# Substitutions in a nanobody against a DUF5405 domain-containing protein

The target was a DUF5405 domain-containing protein.

Target sequence: MLNMKVLDYRITSDSSQVIVNKARRNQDGEISTLIDKEGNKKESQSLVGYYGNLSKALVAIQRDYVLSEGVMVETIKDYKETLETITTTLENELDLKEDFK

Starting nanobody, numbered sequentially rather than by an antibody scheme: QGQLVESGGGLVQPGGSLRLSCADAGDNFRIFPMAWYRQAPGKERELVARILTPRSIDYADFVKGRFTISRDNAKSTLYLQMNSLKPEDTAMYYCARESLVGFTVSYWGQGTRVTVSA

All structures and binding outcomes came from computed models of the complex, not from measurement.

## R55N and S99Y

In the R55N/S99Y variant, the predicted interaction with the target was greatly weakened. In CDR2, asparagine replaced a salt bridge to target E69 with a hydrogen bond. In CDR3, tyrosine rested against target E93, which serine had only grazed, while binder V101 lost its packing there. Neither substitution could be blamed individually, and the starting design remained the template.

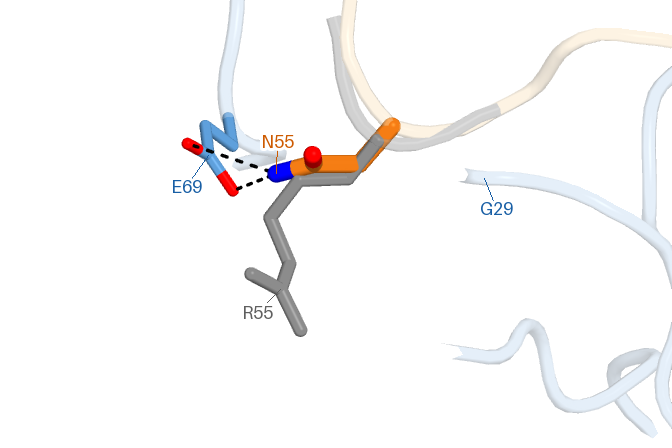
R55N beside target G29 and E69, with the old side chain in gray, the new one in orange and target residues in blue. Each close-up shows one of several predicted models, with close polar atoms joined by dashes; the description keeps to bonds found in a majority of the models.

## L52F

Taken alone, the L52F variant was predicted to bind less tightly than the template. The ring kept this CDR2 position's contact with target L7 and reached D8, but binder R30, I31 and T53 lost contacts with target M72, Y65 and G70, respectively. The extra bulk may have displaced the neighboring loops.

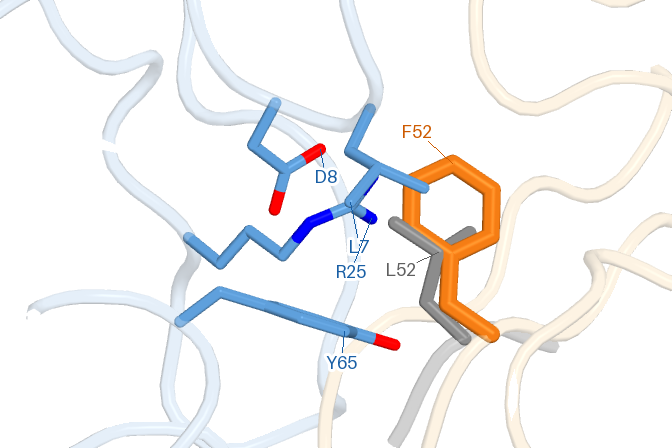
L52F among target L7, D8, R25 and Y65.

## F32K

Introduced into the template, F32K produced a large loss in predicted binding. This CDR1 position exchanged packing against target T89 for a salt bridge to E93, while binder R30 and I31 lost hydrogen bonds and P33 left target L7. The new charge pair apparently could not replace the ring's support of the loop.

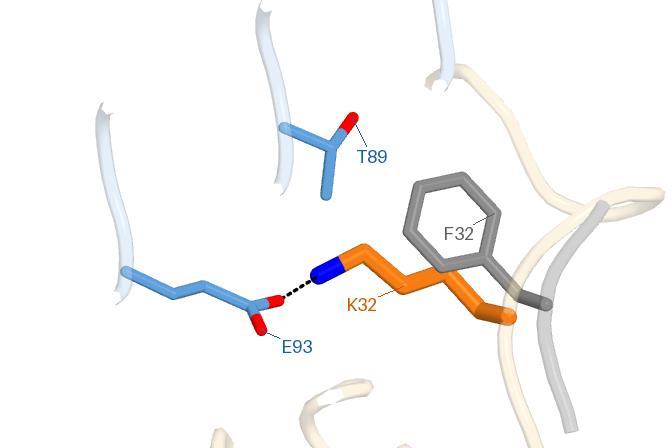
F32K beside target T89 and E93.

## S56Q

When S56Q was modeled, the stability of the complex was essentially unaffected. Glutamine in CDR2 retained the hydrogen bond to target D8 and the packing against R25. It lost serine's hydrogen bond to target R25, suggesting that this bond was dispensable. The substitution was not carried forward.

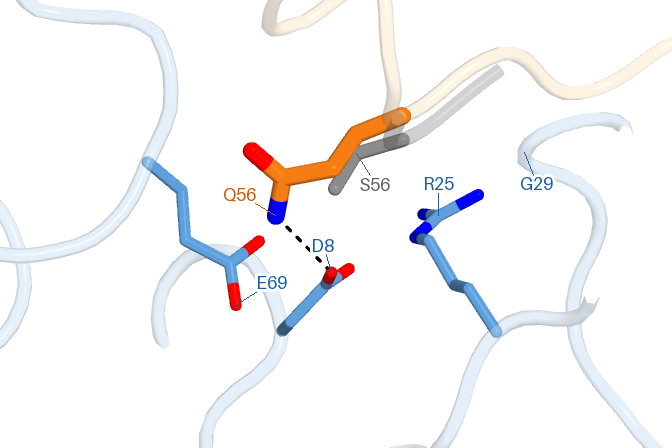
S56Q with target D8, R25, G29 and E69.

## R30H and V101Q

With R30H and V101Q made, the nanobody was expected to bind far worse. Arginine in CDR1 had formed a salt bridge to target D78 and hydrogen bonds to T82 and the M72 backbone, whereas histidine made only glancing contacts. In CDR3, glutamine kept the backbone hydrogen bond to target E93 but lost valine's packing against E93 and K97. Either loss could have contributed.

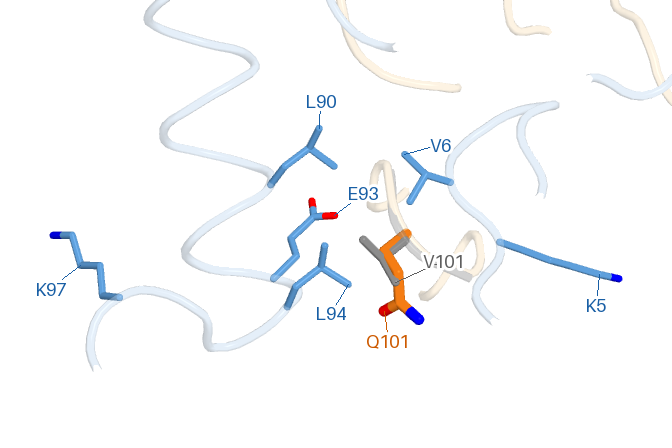
V101Q among target V6, E93, L94 and K97.

## R30L

For predicted binding, R30L was very harmful. Leucine made no persistent contact with the target, forfeiting the links to M72, D78 and T82. This single substitution suggested that the site needed arginine's reach, positive charge and ability to donate hydrogen bonds.

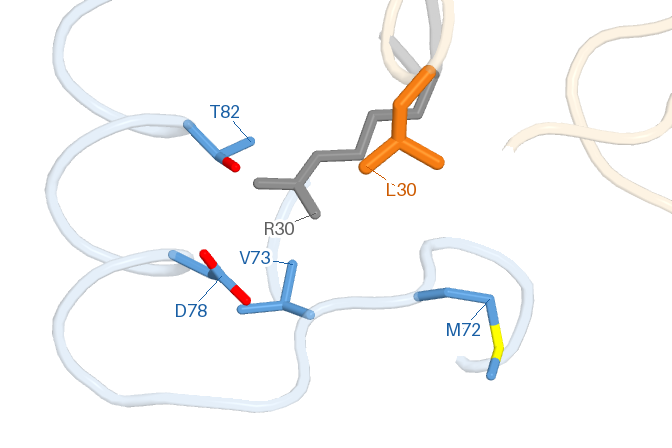
R30L near target M72, V73, D78 and T82.

## L52K and R55D

In the L52K/R55D variant, the modeled interaction was severely weakened. No reliable binding arrangement emerged, so the new contacts were unknown. Plausibly, lysine brought an unfavorable charge to hydrophobic target L7, while aspartate turned an attraction to target E69 into repulsion.

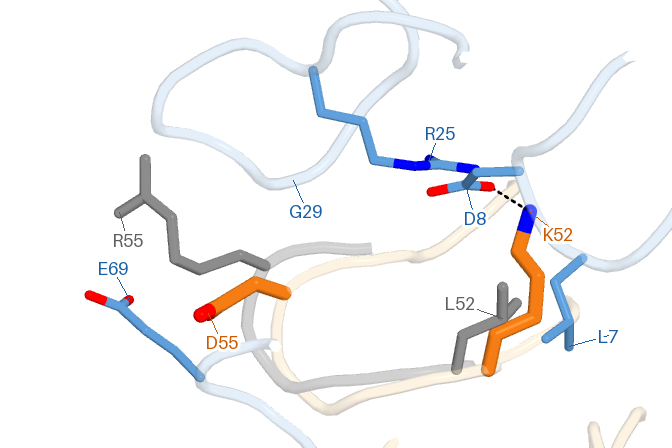
L52K and R55D with target L7, D8, R25 and E69.

## Y59H and V101Q

Taken together, Y59H and V101Q were predicted to make binding much less tight. Histidine in CDR2 only brushed target E30, against which tyrosine had packed. Glutamine retained contact with target L94 and the backbone bond to E93, but lost packing against V6, E93 and K97. Both variants containing V101Q thus fared poorly, although neither isolated it.

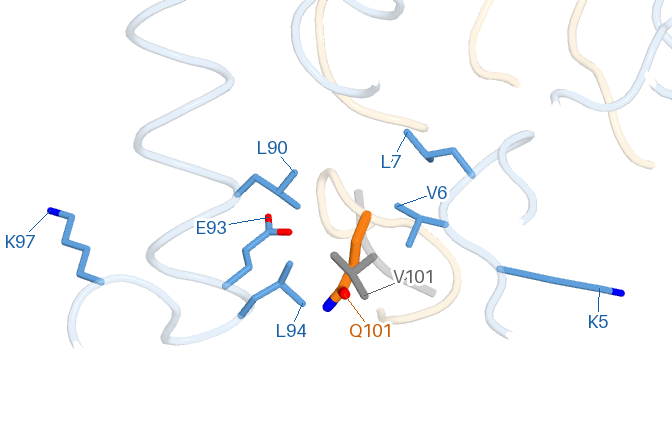
V101Q with target V6, L7, E93, L94 and K97.

## L100D

Introduced into the template, L100D caused a steep loss in computed binding. This CDR3 leucine had nestled among target L7, T89, L90 and E93, and the variant could not be placed with confidence. Burying a carboxylate in this largely nonpolar site would probably have been costly.

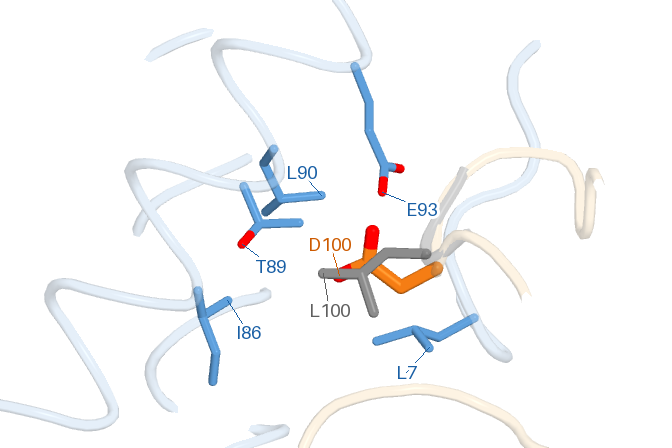
L100D, overlaid on the template's pose, among target L7, I86, T89, L90 and E93.

## R55S

When R55S was modeled, the complex was stabilized. Serine gave up the salt bridge to target E69 but hydrogen-bonded to that residue through both side chain and backbone. Binder R30 also shifted a hydrogen bond from the backbone of target M72 to that of V71. A small polar residue may have let CDR2 approach more closely. This variant became the template.

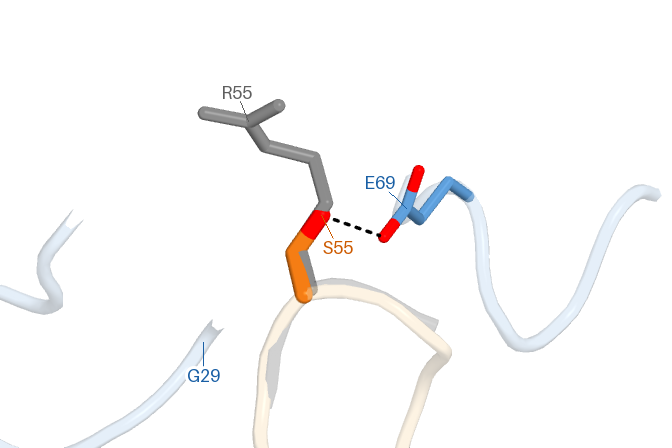
R55S beside target G29 and E69.

## S56Y

With S56Y made, the nanobody was expected to bind far worse than the new template. Serine had hydrogen-bonded to target D8 and R25, whereas the tyrosine variant had no dependable placement. Since flexible glutamine had been tolerated, the rigid ring was probably too bulky for this polar site.

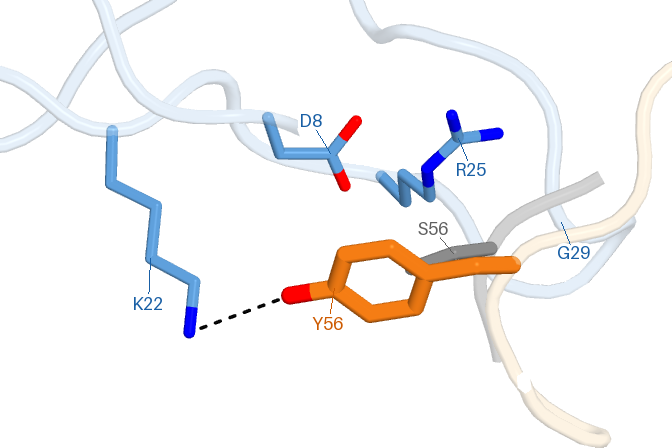
S56Y near target D8, K22, R25 and G29.

## R30N and F32K

For modeled binding, R30N with F32K was strongly detrimental. Asparagine lost arginine's hold on target V71, D78 and T82, and lysine again traded target T89 for a salt bridge to E93. Binder S55 and S56 also lost hydrogen bonds, suggesting that the disturbance spread from CDR1 to CDR2.

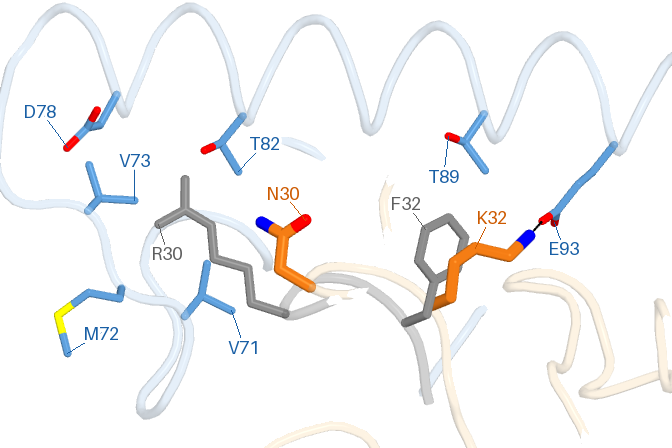
R30N and F32K with target V71, D78, T82, T89 and E93.

## L100F

In the L100F variant, the predicted interaction was strengthened. Phenylalanine preserved the backbone hydrogen bonds to target L7 and E93 and the packing against L7, T89 and L90, while its side chain contacted I86 in place of E93. Binder I31 moved from target I86 to V71. The larger ring appeared to fill the hydrophobic site more completely, and it joined R55S in the template.

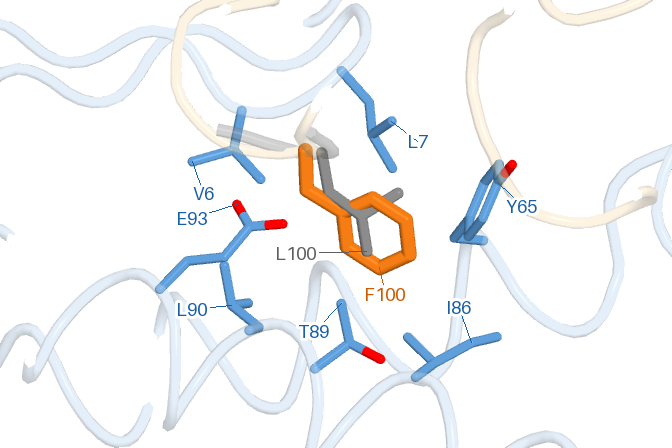
L100F among target L7, I86, T89, L90 and E93.

## T53I and V101W

Taken together, T53I and V101W were expected to loosen binding greatly. No trustworthy arrangement of the complex was obtained. Isoleucine lacked a hydroxyl to maintain threonine's hydrogen bond from CDR2 to target E69, and tryptophan may have been too large beside target E93 and L94, but both explanations remained conjectural.

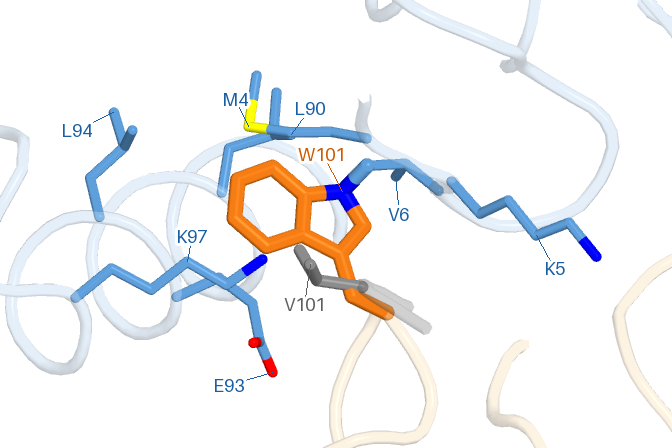
V101W near target V6, L90, E93 and L94.

## T53S and F103Y

Introduced into the template, T53S and F103Y produced a gain in predicted binding. Serine lost threonine's contacts with target E69 and only skimmed G70. Tyrosine in CDR3 kept the ring against target L7 and added a hydrogen bond to D8. That bond offered a plausible explanation, although the substitutions were not tested separately. Both were carried forward.

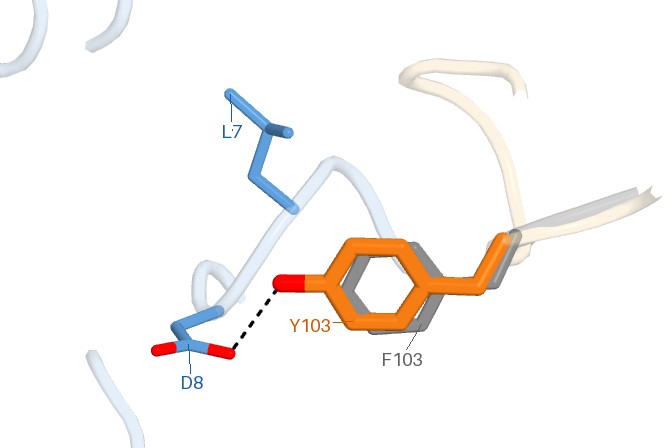
F103Y beside target L7 and D8.

## R30L and I57V

When R30L and I57V were modeled, the complex was strongly destabilized. Leucine lay against target V71 but lost the polar links to D78 and T82. Valine in CDR2 retained the backbone hydrogen bonds to target R25 and G29 and added packing against G29. Given its earlier effect alone, R30L was the likelier cause.

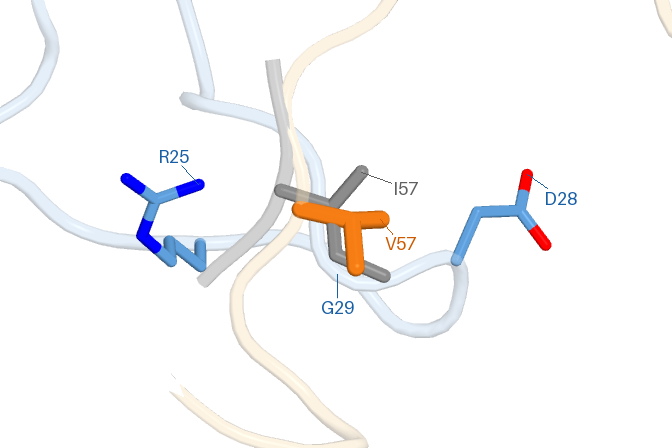
I57V beside target R25, D28 and G29.

## R30G and F100L

With R30G and F100L made, the nanobody was predicted to bind much worse. Glycine had no side chain to reach target D78 or T82. The return to leucine removed position 100's contact with target I86, which binder I31 took up again. Earlier single substitutions suggested that both changes contributed.

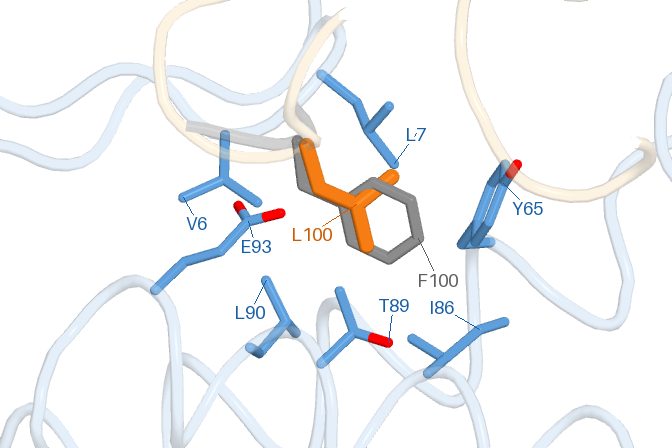
F100L among target L7, I86, T89, L90 and E93.

## S55G and V101A

For computed binding, S55G with V101A was harmful. Glycine lost the hydrogen bond to target E69, and alanine kept the backbone bond to target E93 but no longer packed against E93 or L94. A new hydrogen bond from binder Y103 to the backbone of target L7 evidently did not compensate, and the template was retained.

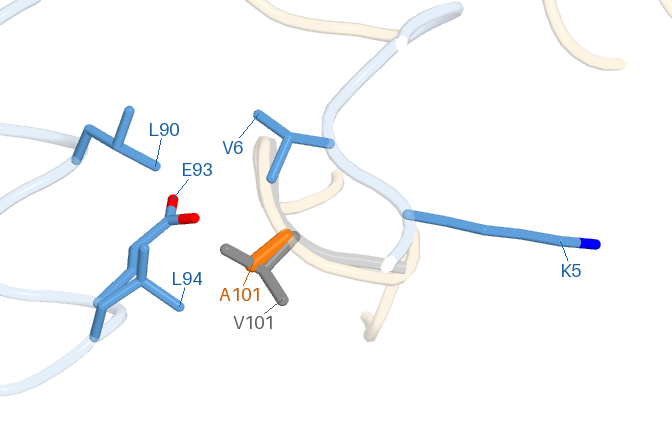
V101A near target V6, L90, E93 and L94.

## The design carrying T53S, R55S, L100F and F103Y

The best design overall combined these four substitutions. It was predicted to bind far better than the starting nanobody, and its interface was modeled with confidence.

Final sequence: QGQLVESGGGLVQPGGSLRLSCADAGDNFRIFPMAWYRQAPGKERELVARILSPSSIDYADFVKGRFTISRDNAKSTLYLQMNSLKPEDTAMYYCARESFVGYTVSYWGQGTRVTVSA

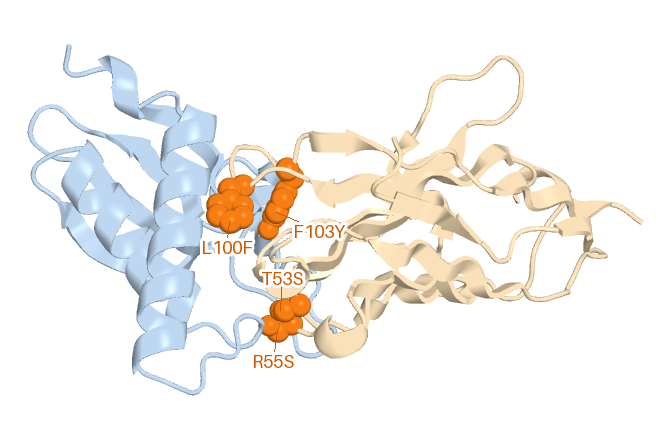
The final complex, with the target in pale blue, the binder in pale orange and side chains that differ from the start as orange spheres.

The predictions favored a CDR3 whose backbone hydrogen-bonded to target K5, L7 and E93 and whose side chains covered the adjoining hydrophobic surface. Binder position 100 was best served by phenylalanine, reaching target I86, and position 101 by valine, against target L94. Tyrosine at 103, favored together with serine at 53, spanned target L7 and D8.

In CDR1, the models favored arginine at 30 for target D78 and T82, and phenylalanine at 32 for target T89. In CDR2, they favored leucine at 52 against target L7, serine at 55 beside target E69, and serine or glutamine at 56 for target D8.

The predictions argued against replacing binder R30, placing lysine at 32 or aspartate at 100, and introducing aromatic rings at 52 or 56. Replacements of binder V101 were also disfavored, though only ever in combination with other substitutions.